Q: What is the starting design, and how does it sit on its target?

A: It is a nanobody against a bacterial DUF4329 domain-containing protein.

Target: MLAALTLIALSLLLHGPTATLPPQSEHAAALQWLARAQRLSFATDREYCGYLGRTAEGEIGFTQMQRGGHDGCTPLLPDTGLKLIASMHTHGAYDPDVPAEFPTALDIASDAREGVNGYISTPGGRLWYVDGTAQVAIQLCGLGCMPQDPAFHAGDDGPIRMTYSRAQLLRLEASH

Starting binder: EVQLVESGGGLVQAGGSLRLSCVASGITSSGRLAAWYRQPPGNERDWVATIYGDLPIYADSVKGRFTVSRDNAKNTLYLQMNSLEPEDTATYYCWDAQAKIWGQGTLVTVSS

Folding the sequences together gives this model.
């Protein structure tokens, strides 16, 4: 008991609060889904969204992909039979006036409130993972990893970090 | 203490090869997300490659020339760089998602 509690406390001191990364199969499924959604986003100048989950048989499943607006997308909730794991959405087509290369605080807050994690792809082709419990976003891969908008120009959003907490994003958005 | 130490950088002529290593200590990197980034002189860090479990993913500019791999027994991430071009000149950094840390970097200079 005491030795186990000591080891747990030491692990927290050495690592701090960190995002729990998804299983590799979940990541691969989200990547393929979002690659299709990216191309639709660039063709229509819209966000696209859905949920990733598991069926009663334990297989990965998805909700129907939804077309959103220029700056938002509300995925459909599934009927009974899909246990939600993560939301997925694109940040639309490139717009030099919109800081779309990283998540918003609302992206994290929405996932936290729903008790899910999240995947977000950006016009530059970055892929982000949101740990809804820790309320932290982590860049899984950088520019050009996902399909990139042909109109994309790097640098318009300033320096892009490898991680963002919801609190950090709130501060950035308030200082706009 | 958690540390990442890159090595293997140096001066190489265009068309040459280098193998970079990133040794992790104080953490287990097995099955975790790790990445290589590079910072060309006077520019921001650019993503090069990610390895997540057994899944490598590459930037378009390096596909077919670079290979990322991992030796879990040695807690070491590798970047094999072939057919190097002057545009590959940069300081190369490894990054570990669990620890949220960067290494100190290793300089690669590719001369024409």
């Amino acid at each position: 008991m005491l030795a186990a509690l000591t080891l747990i406390a030491l692990s927290l001191l050495l690592h701090g609060p960190t995002a729990t990364l998804p299983p590799q199969s979940e990541h691969a499924a989200a990547l393929q889904w979002l690659a299709r959604a990216q191309r639709l986003s660039f063709a229509t100048d819209r966000e696209y969204c859905g949920y990733l989950g598991r069926t009663a048989e334990g297989e990965i499943g998805f909700t129907q992909m939804q077309r959103g607006g220029h700056d938002g997308c509300t995925p459909l909730l599934p009927d009974t039979g899909l246990k939600l794991i993560a939301s997925m959405h694109t940040h639309g087509a490139y717009d030099p006036d919109v800081p779309a290369e990283f998540p918003t605080a609302l992206d994290i807050a929405s996932d936290a409130r729903e008790g899910v994690n999240g995947y977000i792809s950006t016009p530059g082709g970055r892929l982000w993972y949101v740990d809804g419990t820790a309320q932290v976003a982590i860049q899984l891969c950088g520019l050009g990893c996902m399909p990139q908008d042909p109109a994309f120009h790097a640098g318009d959003d300033g320096p892009i970090r490898m991680t963002y907490s919801r609190a950090q994003l709130l501060r950035l958005e308030a200082s706009h | 203490e958690v540390q990442l130490v890159e090595s293997g950088g140096g001066l190489v002529q265009a068309g040459g090869s280098l193998r970079l290593s990133c040794v992790a200590s104080g953490i287990t990197s097995s099955g975790r997300l790790a990445a290589w980034y590079r910072q060309p002189p006077g520019n921001e860090r650019d993503w090069v490659a990610t390895i997540y479990g057994d899944l490598p993913i590459y930037a378009d500019s390096v596909k077919g020339r670079f290979t990322v791999s991992r030796d879990n027994a040695k807690n070491t991430l590798y970047l094999q760089m072939n057919s190097l071009e002057p545009e590959d000149t940069a300081t190369y950094y490894c990054w570990d998602a669990q620890a949220k840390i960067w290494g100190q970097g290793t300089l690669v200079t590719v001369s024409s």

Structures and binding changes alike come from computed predictions, with nothing measured. Numbering runs sequentially along each chain.

The binder's CDR2 meets a target helix around Gln24 and His27, while its Thr50 and Tyr52 hydrogen-bond to the backbone of target Leu140 and Pro22, respectively. Binder Trp47 rests on target Cys141, Gly142 and Cys145, and binder Tyr37, Trp95 and Trp102 surround target Met162.

Q: Which binds more strongly, W95Y or the starting design?

A: The starting design, by prediction. Binder Trp95 in CDR3 lies against target Ile138, Met162 and Thr163, whereas tyrosine yields no reliable pose. Its smaller, more polar ring may cover that patch poorly.

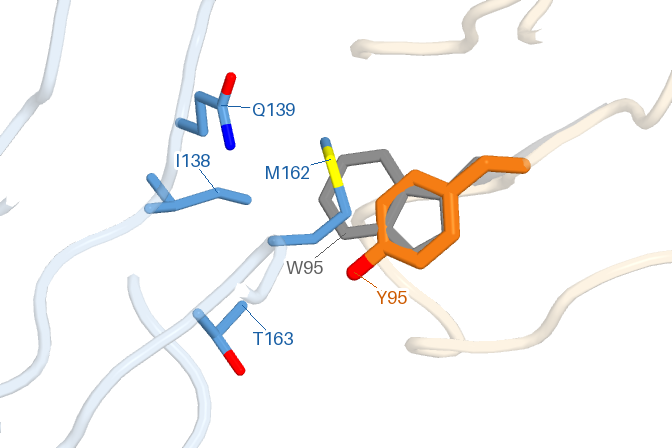
W95Y near target Ile138, Met162 and Thr163, with the old side chain gray, the new one orange and target residues blue. These views use one predicted model apiece and draw its polar contacts as dashes; the text follows the consensus of the predictions, so the two can differ.

Q: Will I27P/T50F/G53N/L55N let the binder engage more strongly?

A: No, less strongly in the model, with no dependable placement. Phenylalanine lacks the hydroxyl binder Thr50 offers to target Leu140, but none of these swaps can be blamed individually.

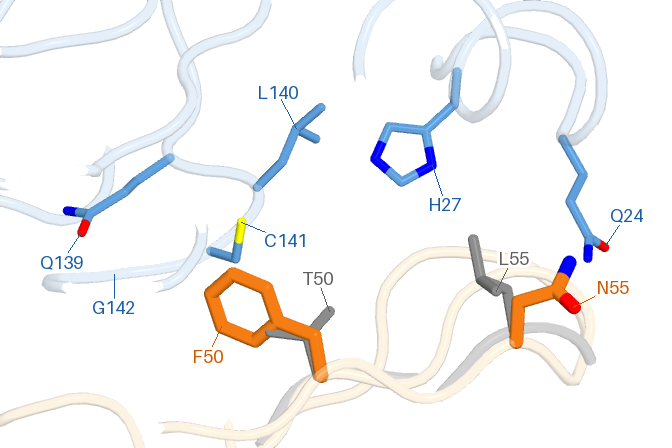
T50F and L55N, overlaid on the earlier pose, near target Gln24, His27 and Leu140.

Q: Does Y52V strengthen or weaken the complex?

A: It is predicted to strengthen it, and becomes the running best. Binder Val52 keeps contact with target His27 but gives up tyrosine's packing and hydrogen bond at Pro22. Binder Leu55 gains target Ala28, while binder Trp95 loses target Ile138. The swap may let CDR2 settle better against the helix.

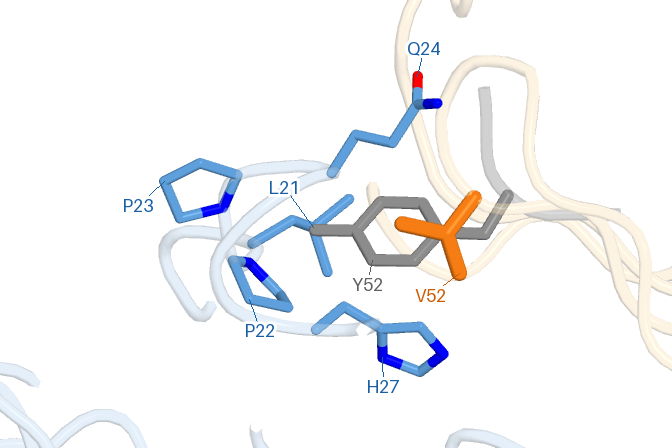
Y52V beside target Pro22 and His27.

Q: What is the impact of R32Y/T50V/L55Y/Q98N on binding strength?

A: Predicted strength falls sharply, and the pose becomes uncertain. Valine resembles binder Thr50 in shape but lacks its hydroxyl. The swaps also replace binder Arg32, against target Leu21, and binder Leu55, against the helix, so the cause is unresolved.

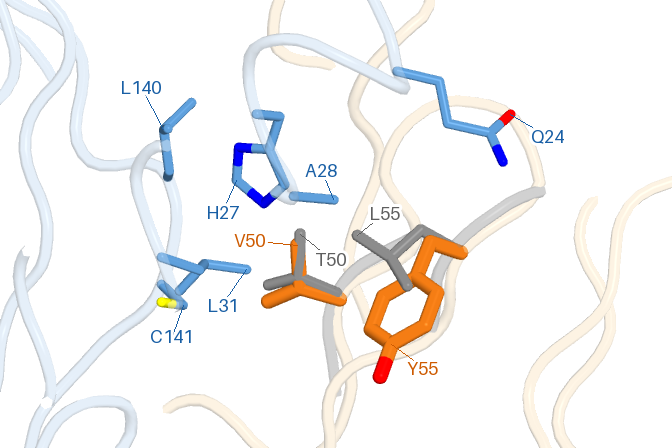
L55Y and T50V, overlaid on the earlier pose, near target Gln24, Ala28 and Leu140.

Q: Where does A97V stand relative to the running best?

A: Behind it, in the prediction. Alanine and valine at this CDR3 position both touch target Ile138. Binder Ile57 gains target Cys141 while binder Lys100 loses target Thr163, so the branched side chain may nudge the binder out of position.

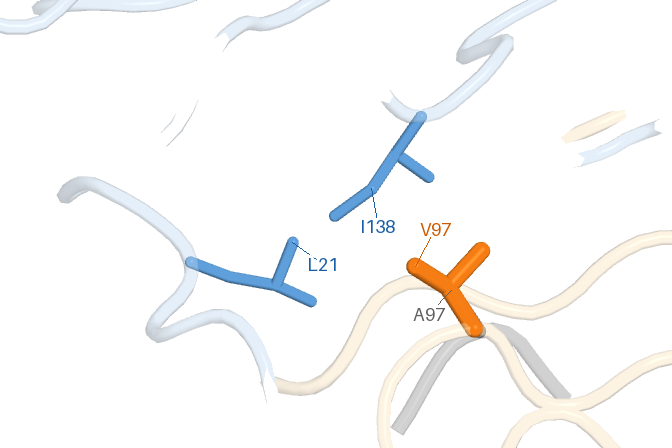
A97V beside target Leu21 and Ile138.

Q: After L33G/T50R/V52P/I57M, does the binder attach better?

A: No, it is expected to attach far less well, and no convincing pose emerges. Glycine removes the binder side chain that lies against target Leu21 and Leu140, arginine puts bulk and charge in Thr50's place, and proline constrains CDR2. Any could contribute.

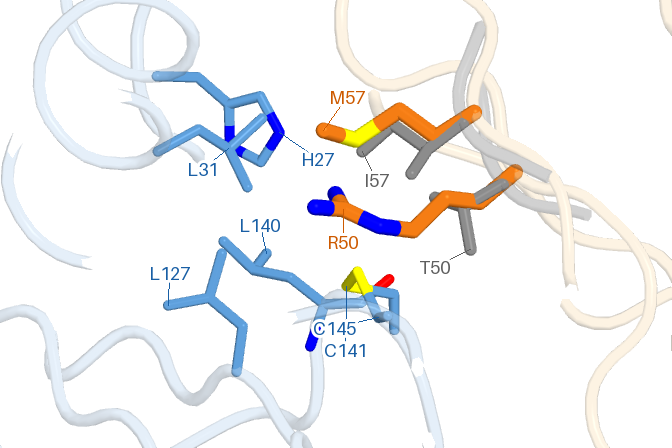
T50R and I57M, overlaid on the earlier pose, near target His27, Leu31 and Leu140.

Q: Rank T50L/D54E/L55A/A97V against the running best.

A: The running best is predicted to bind far more strongly. The candidate has no trustworthy pose. It loses the binder's Thr50 hydroxyl, trims the leucine touching target Gln24 and Ala28, and includes A97V, already unfavorable alone.

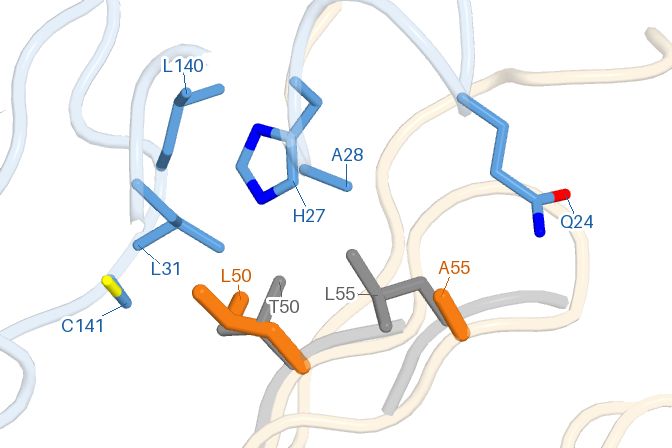
L55A and T50L, overlaid on the earlier pose, near target Gln24, Ala28 and Leu140.

Q: Will T50S/I57F/K100L/I101M give stronger engagement?

A: No, much weaker by prediction, with the placement unsettled. Serine preserves a hydroxyl at binder position 50, which does not rescue this combination. Binder Lys100, which hydrogen-bonds to the backbone of target Pro17, meanwhile gives way to a nonpolar side chain.

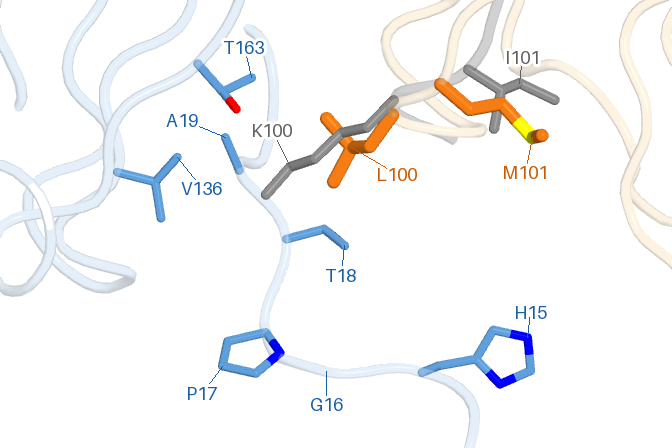
K100L and I101M near target Pro17, Thr18 and Thr163.

Q: Does I57V strengthen or weaken the complex?

A: It weakens the modelled complex greatly, leaving no reliable pose. Binder Ile57 in CDR2 only grazes target His27, Leu31 and Cys145, so its contacts do not explain such a cost for one methyl group.

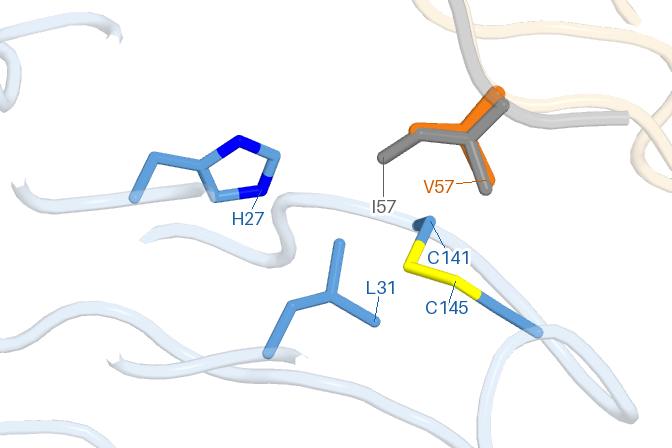
I57V near target His27, Leu31 and Cys145.

Q: How does I57S affect binding strength?

A: Predicted strength decreases. Binder Ser57 brushes target Leu31, Cys141 and Cys145. Binder Leu33 gains target Ile138 and binder Leu55 gains target His27, but binder Lys100 loses target Thr163. Size alone is no explanation, since the larger valine fares worse.

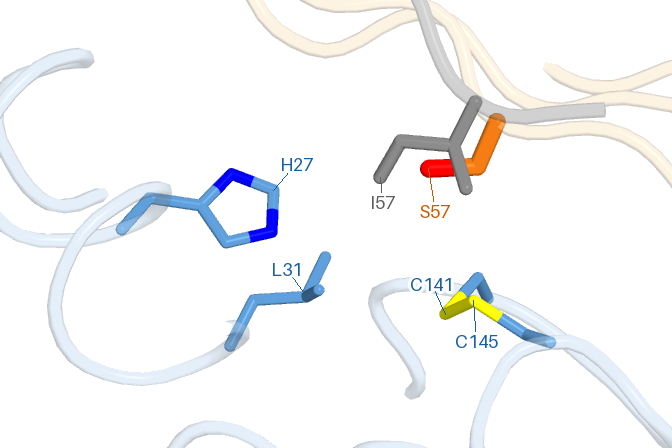
I57S near target Leu31, Cys141 and Cys145.

Q: Where does L33V/L55M/Q98H stand against the running best?

A: About level in the model, so it is not kept. Binder Val33 retains leucine's contacts with target Leu21 and Leu140, and binder position 98 stays peripheral. The flexible binder Met55 extends beyond target Gln24 and Ala28 to His27 and Leu31, without net benefit in this combination.

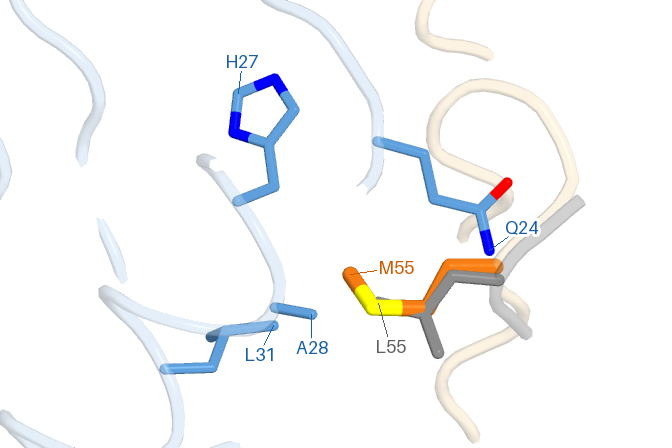
L55M along target Gln24, His27, Ala28 and Leu31.

Q: Does the binder attach better after R32N/L33I/V52K/L55V?

A: No, predicted attachment is far poorer, and the pose is uncertain. The swaps alter binder residues touching target Leu21, Leu140 and the helix. A long, charged lysine may sit badly beside target His27, though it is not tried alone.

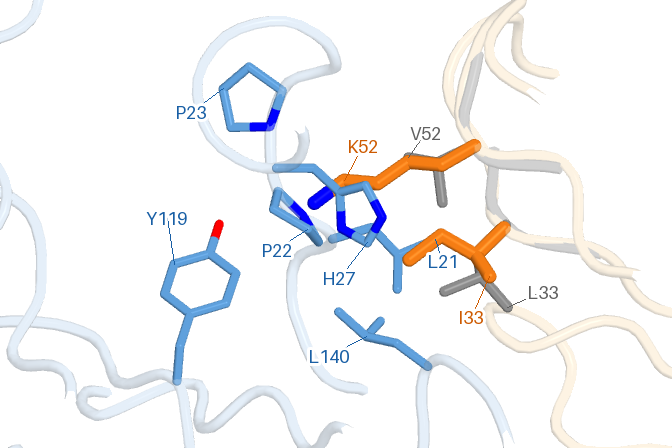
L33I and V52K, overlaid on the earlier pose, near target Leu21, His27 and Leu140.

Q: Which binds more strongly, V52H/Q98K/K100Q or the running best?

A: The candidate, by a wide predicted margin, and it becomes the running best. Where valine simply touches target His27, binder His52 hydrogen-bonds to it and to the Pro22 backbone, and nestles against Pro22, Gln24 and His27. Binder Lys98 makes no lasting contact, and binder Gln100 keeps target Thr163 but drops the bond to Pro17. Histidine's compact polar ring is a plausible contributor, although the swaps share the credit.

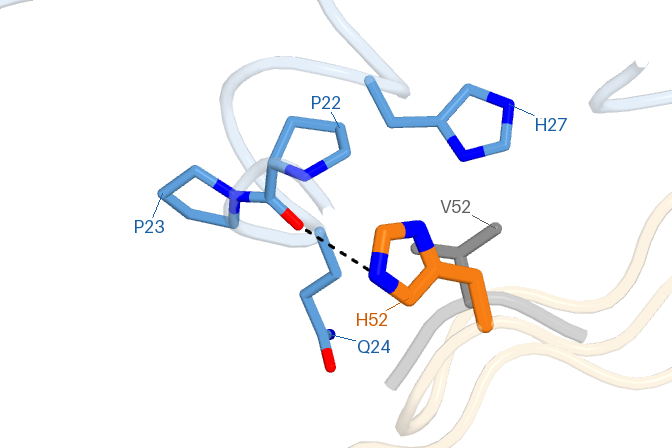
V52H among target Pro22, Gln24 and His27.

Q: Will H52Y/I57T/Q100K let it engage more strongly?

A: No, less strongly in the prediction. Binder Tyr52 spreads onto target Leu21 and Leu140 and keeps the Pro22 bond, but loses the bond to His27. Binder Thr57 touches target Cys145 instead of Leu31, and binder Lys100 bonds to the target backbone from His15 to Pro17. The added contacts may not make up for the His27 bond, though no swap is isolated.

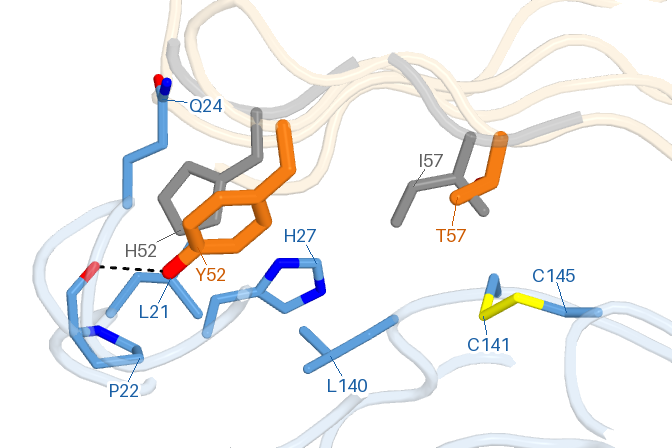
H52Y and I57T near target Pro22, His27, Leu140 and Cys145.

Q: Does A34M/D54T/P56I/I57V strengthen or weaken the complex?

A: It strengthens the predicted complex and becomes the running best. Binder Thr54 keeps aspartate's backbone hydrogen bond to target Gln24 and adds a side-chain bond. Binder Val57 trades target Leu31 for Cys145, and binder His52 shifts from target Pro22 to Pro23. Binder Met34 and Ile56 make no sustained contact, though removing proline may relax CDR2. I57V is costly alone in an earlier design, so its effect seems to depend on its surroundings.

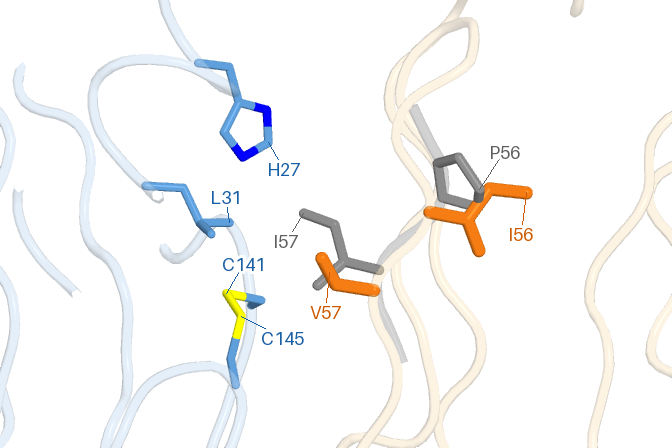
I57V and P56I near target Leu31, Cys141 and Cys145.

Q: What does T50F do to binding strength?

A: It lowers the predicted strength. Binder Phe50 reaches target His27, Leu31, Cys141 and Cys145 but forfeits the hydrogen bond to the Leu140 backbone. Binder His52, Val57 and Ala97 also lose contacts, suggesting that the ring displaces its neighbors.

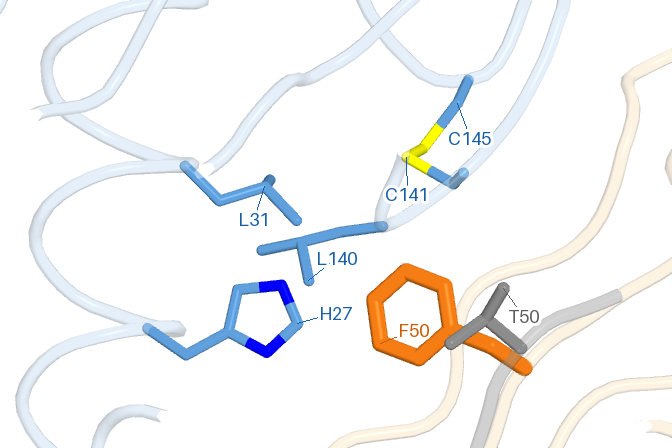
T50F among target His27, Leu31, Leu140 and Cys141.

Q: Where does V57Y/W95V/Q100Y stand relative to the running best?

A: Far behind, by prediction. Binder Tyr57 adds target Leu31, and binder Tyr100 adds target Ile138 and Thr163 while bonding to the backbone of Ala19 instead of Pro17. However, binder Val95 loses target Ile138, and binder Tyr37 loses target Met162. Thinning that aromatic cluster may be the cost, consistent with W95Y.

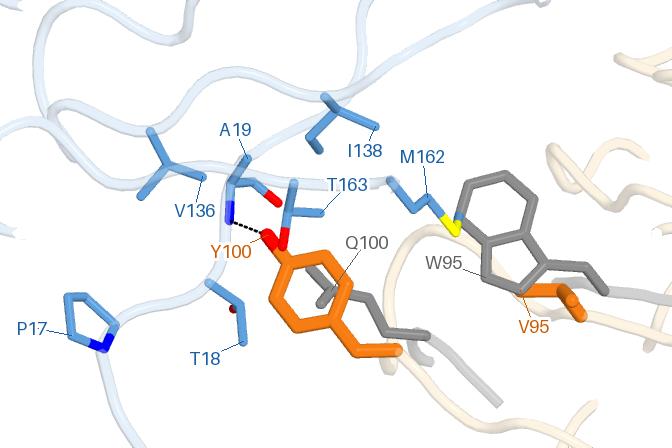
Q100Y and W95V near target Thr18, Ile138, Met162 and Thr163.

Q: Which design is best overall?

A: The one carrying A34M/Y52H/D54T/P56I/I57V/Q98K/K100Q relative to the start. It is predicted to bind far better, with a confidently modelled interface.

Final binder: EVQLVESGGGLVQAGGSLRLSCVASGITSSGRLMAWYRQPPGNERDWVATIHGTLIVYADSVKGRFTVSRDNAKNTLYLQMNSLEPEDTATYYCWDAKAQIWGQGTLVTVSS

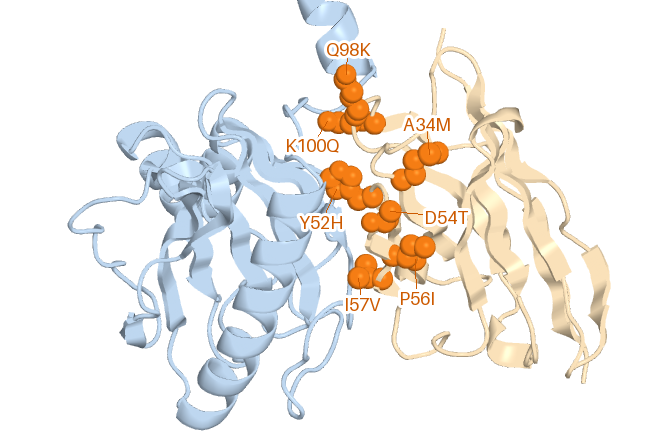
The final complex, with the target pale blue, the binder pale orange and side chains that differ from the start as orange spheres.

Q: What does this target want from a binder?

A: The predictions favor aromatic cover on its nonpolar patches: binder Tyr37, Trp95 and Trp102 around target Met162, and binder Trp47 over target Cys141 and Cys145. Of these, only Trp95 is varied, and both candidates replacing it fall behind.

They also favor compact hydrogen-bonding side chains in CDR2. Binder Thr50 meets the target's Leu140 backbone, and every candidate changing it fares worse. Binder His52 pairs with target His27 and binder Thr54 with target Gln24, though both arrive with other swaps. Nonpolar binder Leu55 lies along the helix, small Ala97 fits by target Leu21, and polar Gln100 reaches the target's Pro17 backbone.

The predictions argue against bulk at binder positions 50 and 97, shrinking Trp95, and assuming that a swap at 57 transfers between designs. Extra contacts alone do not reliably improve predicted binding.